Designing a minibinder for an RsmD RNA methyltransferase

A phenylalanine on a beta strand offers a flat, oily landing place on this target, an RsmD family RNA methyltransferase from Clostridioides difficile.

Target sequence: MKVLFLNLDFKTAIDKLKLQNSKFDIIFMDPPYYKNMFIEAIEKIDNSNLLNEDGIIVVEHDTNDLFPDKICKLEKTRDKKYGNTTLTFYKMEA

Starting binder, 66 residues: MSIYAIDVDDLSIRYLGEDGSEQEYRVKDSDDEGFVELLRELLKDKPEEFVEEIVEVLEEVLERRQ

Folding the sequences together gives this model.
């Protein structure tokens, strides 16, 4: 199982991982990303094929930011709220 | 903080820094408890309920690979 945590410079990181043909079972994304940055990163992850077929993306974000039910080939499976912070989960649609 | 990759077969965590540098932490394949312990240490700055949810998801993925 491969888990990826992304930082602020995710574009450079994703491009490097794509060139290495890296695939992950869990990709974790945490603040200080804003909603638009999270969505852009998720789109780039999908387009770069960084997620194994049964892999999961986990996004830690501000509860007030509403994330789409679907981004590219990824669909939201659940979320869980912890005060002002929410975890939202995406996986590849079947 | 960033932790970048966890490989189930070798139970490794790969951290990818802002400059593209990489660090890798390895745990033996048959040591699921050690892997969870490493993950908890890397997430120690997060709320306990957050860490427990991530650990739960990890354990679900590990069970599917039996």

That phenylalanine is target F28, and binder F50 and I54 rest against it from helix 2. The binder's first strand begins paired with target M1 to F5. Every structure here is predicted, and every effect on binding is a computational call, not a measurement.

Each trial makes one or two swaps in the current lead, the best design so far. Target residues are marked as such; all others belong to the binder.

1. What happens to binding if we go with M1->F and I54->V? Result: It is predicted to weaken. M1, at the chain's tip, only grazes target D30, while I54 leans on target F28. The variant has no reliable pose, so the contacts cannot say which swap is responsible.

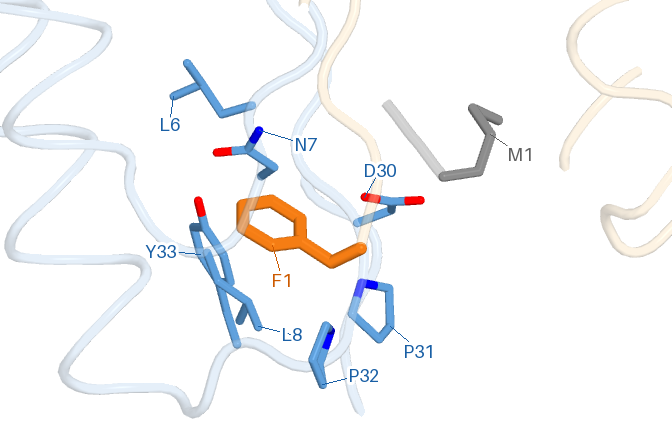
M1->F laid onto the earlier pose near target D30, P31 and P32, with the old side chain gray, the new one orange and target residues blue. In every panel, a dashed line is a polar contact in that particular model; some don't hold up in repeat predictions, and the text doesn't count them.

2. Are I3->L and E60->L worth making? Result: Probably not; binding is predicted to fall. I3 in strand 1 lies against target F5, and E60 in helix 2 forms a salt bridge with target R78. Leucine cannot keep that bridge, a possible cost, but the variant's placement is uncertain.

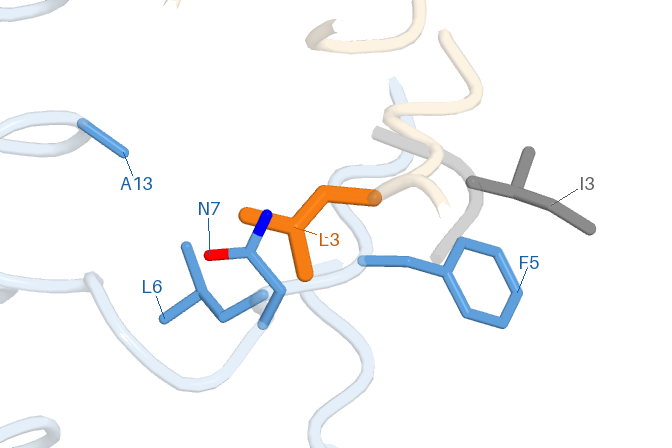
I3->L laid onto the earlier pose near target F5, L6 and N7.

3. How does S2->E look for binding? Result: Poor; predicted binding deteriorates. Loop residue S2 only brushes target F5, L6 and N7. A negative charge may be unwelcome here, though there is no dependable pose to show why.

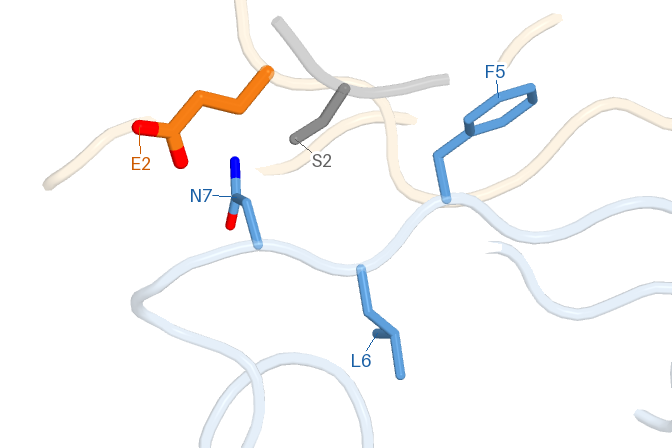
S2->E beside target F5, L6 and N7.

4. What happens with Y4->G and D7->K? Result: Modelled binding gets weaker. Both strand 1 residues make backbone hydrogen bonds, Y4 with target L4 and F5, and D7 with target M1. The variant cannot be placed confidently. Glycine may loosen the strand, or lysine may repel target K2, which D7 touches.

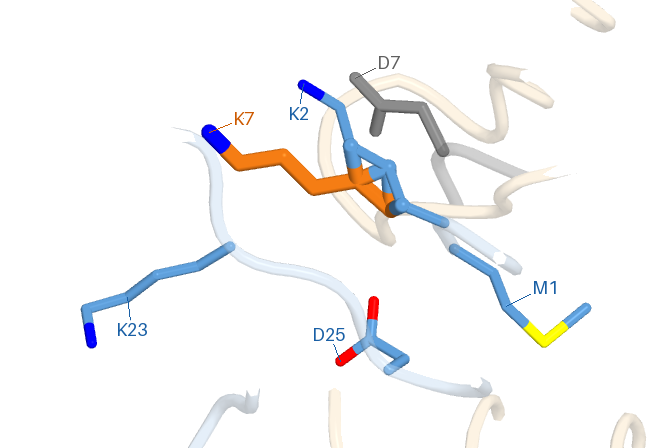
D7->K near target M1, K2, K23 and D25.

5. Are S2->R and I6->M worth it? Result: Probably, yes. A large gain in binding is predicted, and this becomes the current lead. The pose shifts. Where serine hardly made contact, R2 forms backbone hydrogen bonds and a salt bridge with target D30. Position 6 leaves target M1, K2 and V3 to pair with target D25 and I26, and the binder's M1 settles against target F10, M29 and F38. The strand's new placement probably explains the gain, but neither swap is tested alone.

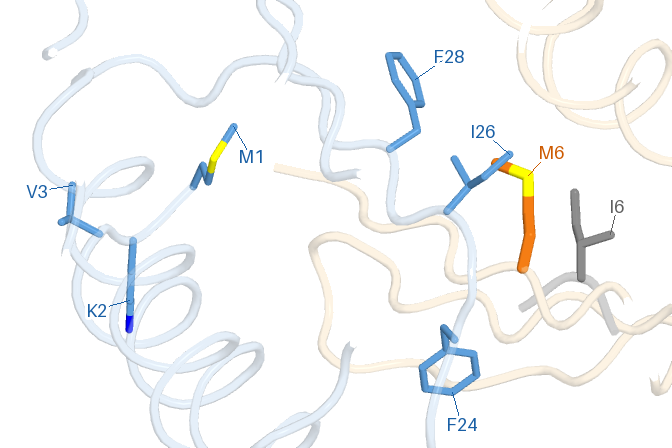
I6->M with target M1, V3, F24, I26 and F28.

6. How do E18->R and V57->W look? Result: Very poor; predicted binding drops sharply. Loop residue E18 skims target L6 and D9, whereas arginine rests on target L6 and bonds to the backbone of target P31. In helix 2, tryptophan keeps valine's contact with target F89 but trades target I26 for target I56. V61 also loses target I26, so the bulky ring may be displacing the helix.

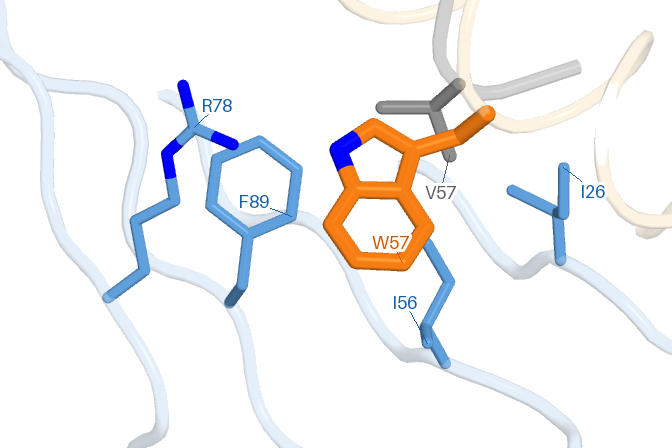
V57->W among target I26, I56, R78 and F89.

7. What happens if we go with K46->E and R65->K? Result: Binding is predicted to get much weaker. Loop residue K46 touches target F28 and forms salt bridges with target D30 and E60, while R65 in helix 2 has no steady partner. No trustworthy pose emerges, but putting an acid beside two acids is the likelier problem.

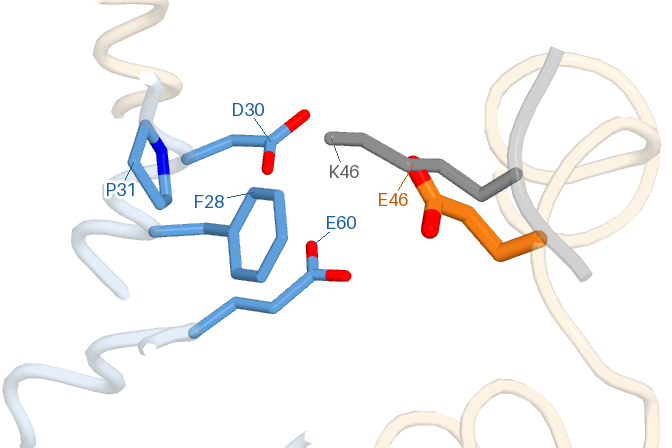
K46->E near target F28, D30 and E60.

8. Is it worth trying A5->L and P47->R? Result: Probably, yes. A gain is predicted, and both swaps join the current lead. In strand 1, alanine reaches only target F24; leucine also reaches target L17 and I27. Loop position 47 goes from no steady contact to a light touch on target Y82 and T85. Fuller hydrophobic packing is a plausible explanation, although arginine may contribute.

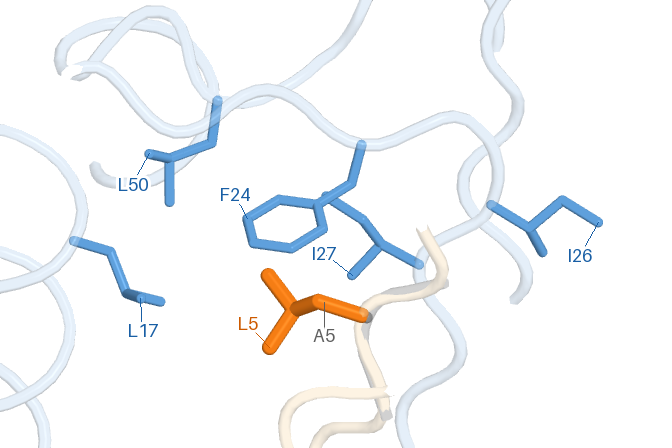
A5->L among target L17, F24 and I27.

9. How does I3->A look? Result: Unremarkable, with predicted binding about the same, so I3 stays. Isoleucine sits against target M29, which alanine only grazes. New contacts from L16 to target F10 and from E18 to target N7 may compensate.

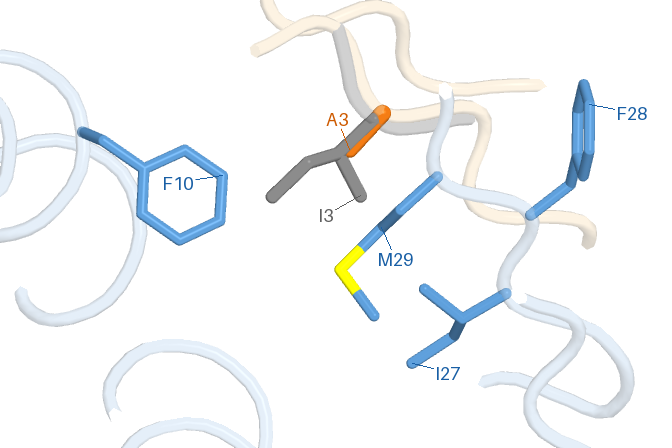
I3->A near target F10, F28 and M29.

10. What happens with E22->R and E49->L? Result: Computed binding gets far weaker. E22 in strand 3 forms a salt bridge with target K16, and E49 in helix 2 lies against target Y82. Arginine could turn that attraction into repulsion, but with paired swaps and an unresolved pose, the cause stays open.

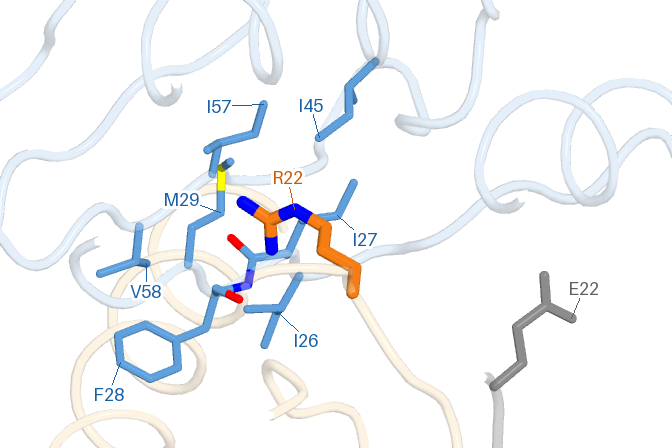
E22->R laid onto the earlier pose, with target I26, I27, F28 and M29.

11. Is I54->V worth making by itself? Result: Not for binding; no real change is expected, and I54 stays. The smaller valine still reaches target F28. This casts suspicion on M1->F in trial 1, although that trial starts from a different pose.

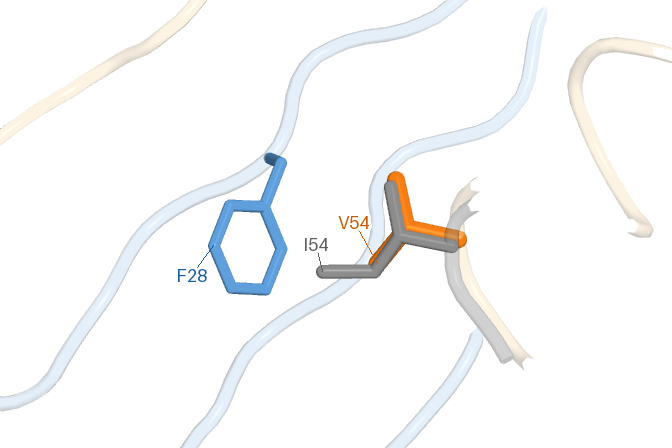
I54->V beside target F28.

12. How does R2->H look? Result: Unremarkable; modelled binding is roughly unchanged, and R2 stays. Histidine keeps the backbone bonds to target D30 and replaces the salt bridge with a hydrogen bond. A polar partner for that acid may therefore be enough.

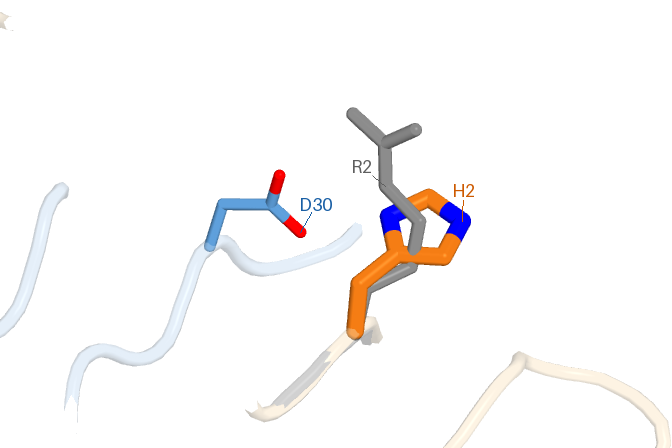
R2->H beside target D30.

13. What happens if we go with M6->I and E22->I? Result: Predicted binding improves, giving a new current lead. Restored to isoleucine, position 6 keeps its backbone bonds to target D25 and I26, so the shifted pose does not need methionine. I22 gives up the salt bridge to target K16 and nestles against target A13 and K16. Lysine's long carbon chain can suit a hydrophobic neighbor, which may explain the gain.

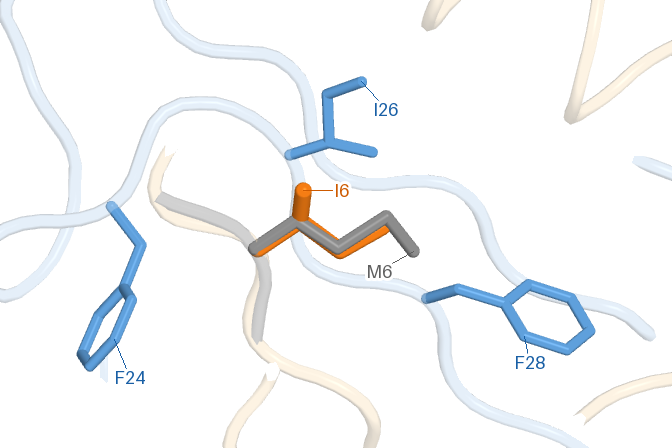
M6->I near target F24, I26 and F28.

14. Are R14->A and E53->L worth it? Result: Not for binding; little change is expected, and neither is kept. In strand 2, alanine retains target F24 but loses target L17 and a hydrogen bond to target Q20. In helix 2, leucine loses salt bridges to target R78 and K80 while still touching target K80, L87 and F89. Packing may matter more than charge here.

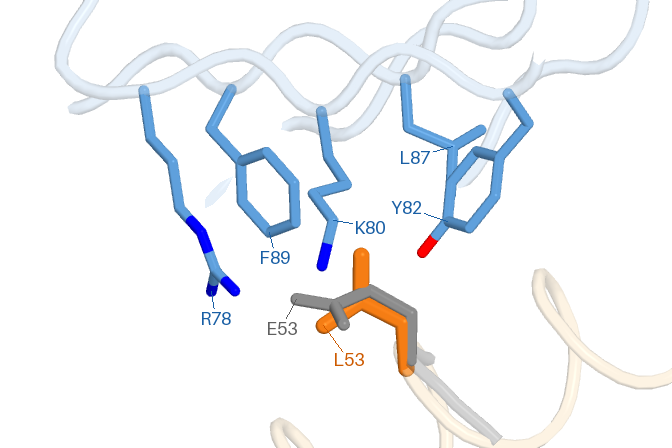
E53->L among target R78, K80, L87 and F89.

15. How does L16->I look? Result: Promising: predicted binding improves, and the swap enters the current lead. Leucine in strand 2 touches target A13 and L17, while isoleucine keeps only the former, so contacts do not explain the gain. Isoleucine's preference for beta strands might.

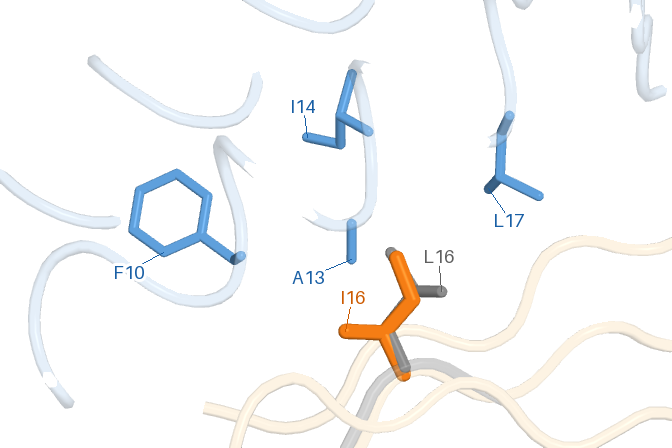
L16->I near target F10, A13, I14 and L17.

16. What happens with L5->R and I6->L? Result: Binding is predicted to weaken greatly. L5 sits among target L17, F24 and I27, and I6 lies on target I26. The variant finds no convincing pose. Burying a charge in that oily patch is the likely cost, though the change at position 6 may add to it.

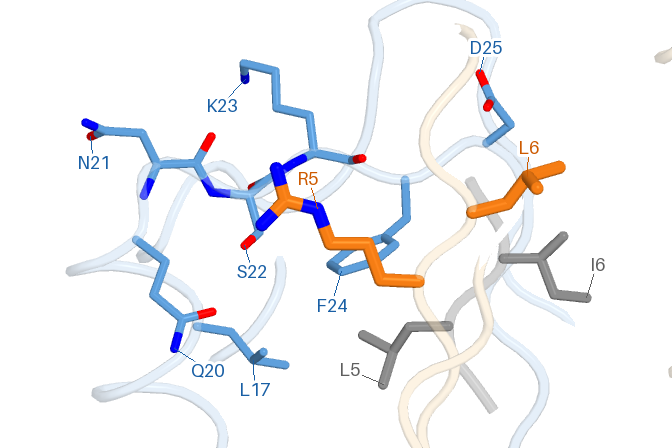
L5->R and I6->L laid onto the earlier pose near target L17, F24 and D25.

17. Are R2->F and V61->E worth making? Result: Probably not; binding is predicted to fall. Phenylalanine keeps backbone pairing with target D30 but loses the salt bridge and close packing. In helix 2, V61 rests against target D25 and I26, whereas glutamate brings a like charge near target D25. Either change could hurt.

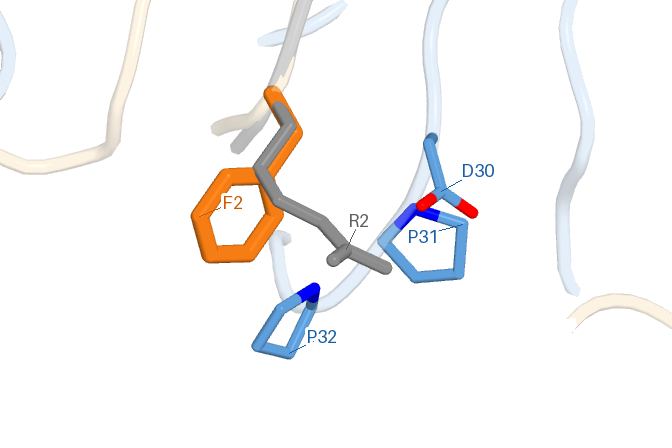
R2->F beside target D30, P31 and P32.

18. How do I3->V and E49->G look? Result: Unremarkable, with computed binding about level, so neither is kept. Valine retains isoleucine's contact with target M29 and adds target F10. Glycine exchanges packing against target Y82 for a hydrogen bond from its backbone. Both positions seem to tolerate smaller residues.

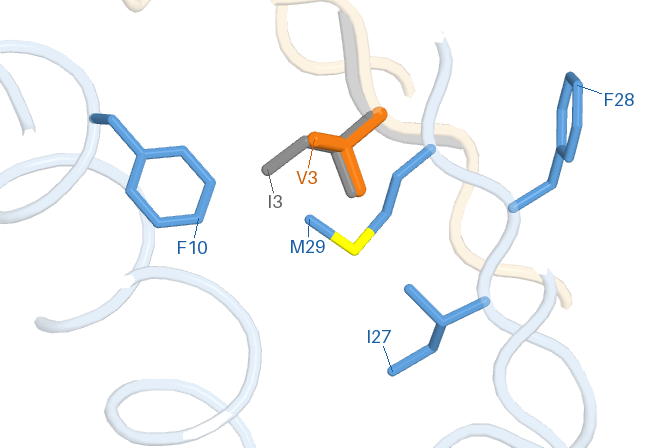
I3->V near target F10, I27 and M29.

The best design comes from trial 15, and it is predicted to bind far better than the start, with a confidently modelled interface. It carries S2->R, A5->L, L16->I, E22->I and P47->R.

Final sequence: MRIYLIDVDDLSIRYIGEDGSIQEYRVKDSDDEGFVELLRELLKDKREEFVEEIVEVLEEVLERRQ

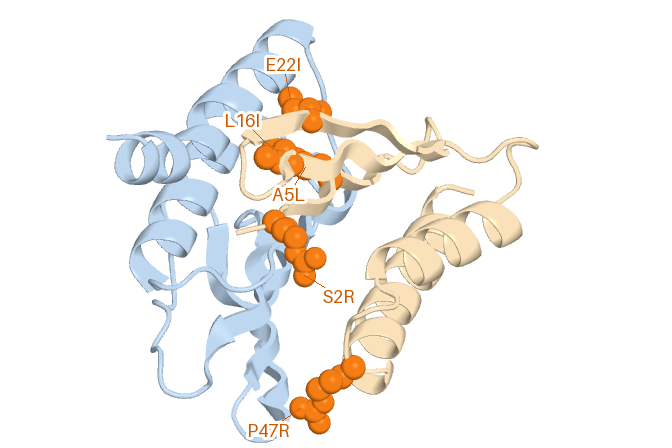
The final complex, with the target pale blue, the binder pale orange and side chains that differ from the start as orange spheres.

What does this target want from a binder? The predictions favor a first strand whose backbone pairs along target D25 to D30, supported by hydrophobic side chains: M1 against target F10, M29 and F38, and leucine at position 5 among target L17, F24 and I27. They also favor isoleucine at position 16, and probably at 22, facing the target helix around A13.

Near target D30, the favored designs have arginine or histidine at position 2 and lysine at 46, which also reaches target E60. Helix 2 covers target F28 and I26 with modest aliphatic residues: isoleucine or valine at 54, and valine at 57 and 61. Positions 3, 14 and 53 appear more forgiving.

The predictions argue against glutamate at position 2. On the less certain evidence of paired swaps, they also discourage acids at 46 and 61, arginine at 5 and 22, phenylalanine at 1 and 2, glycine at 4, and tryptophan at 57.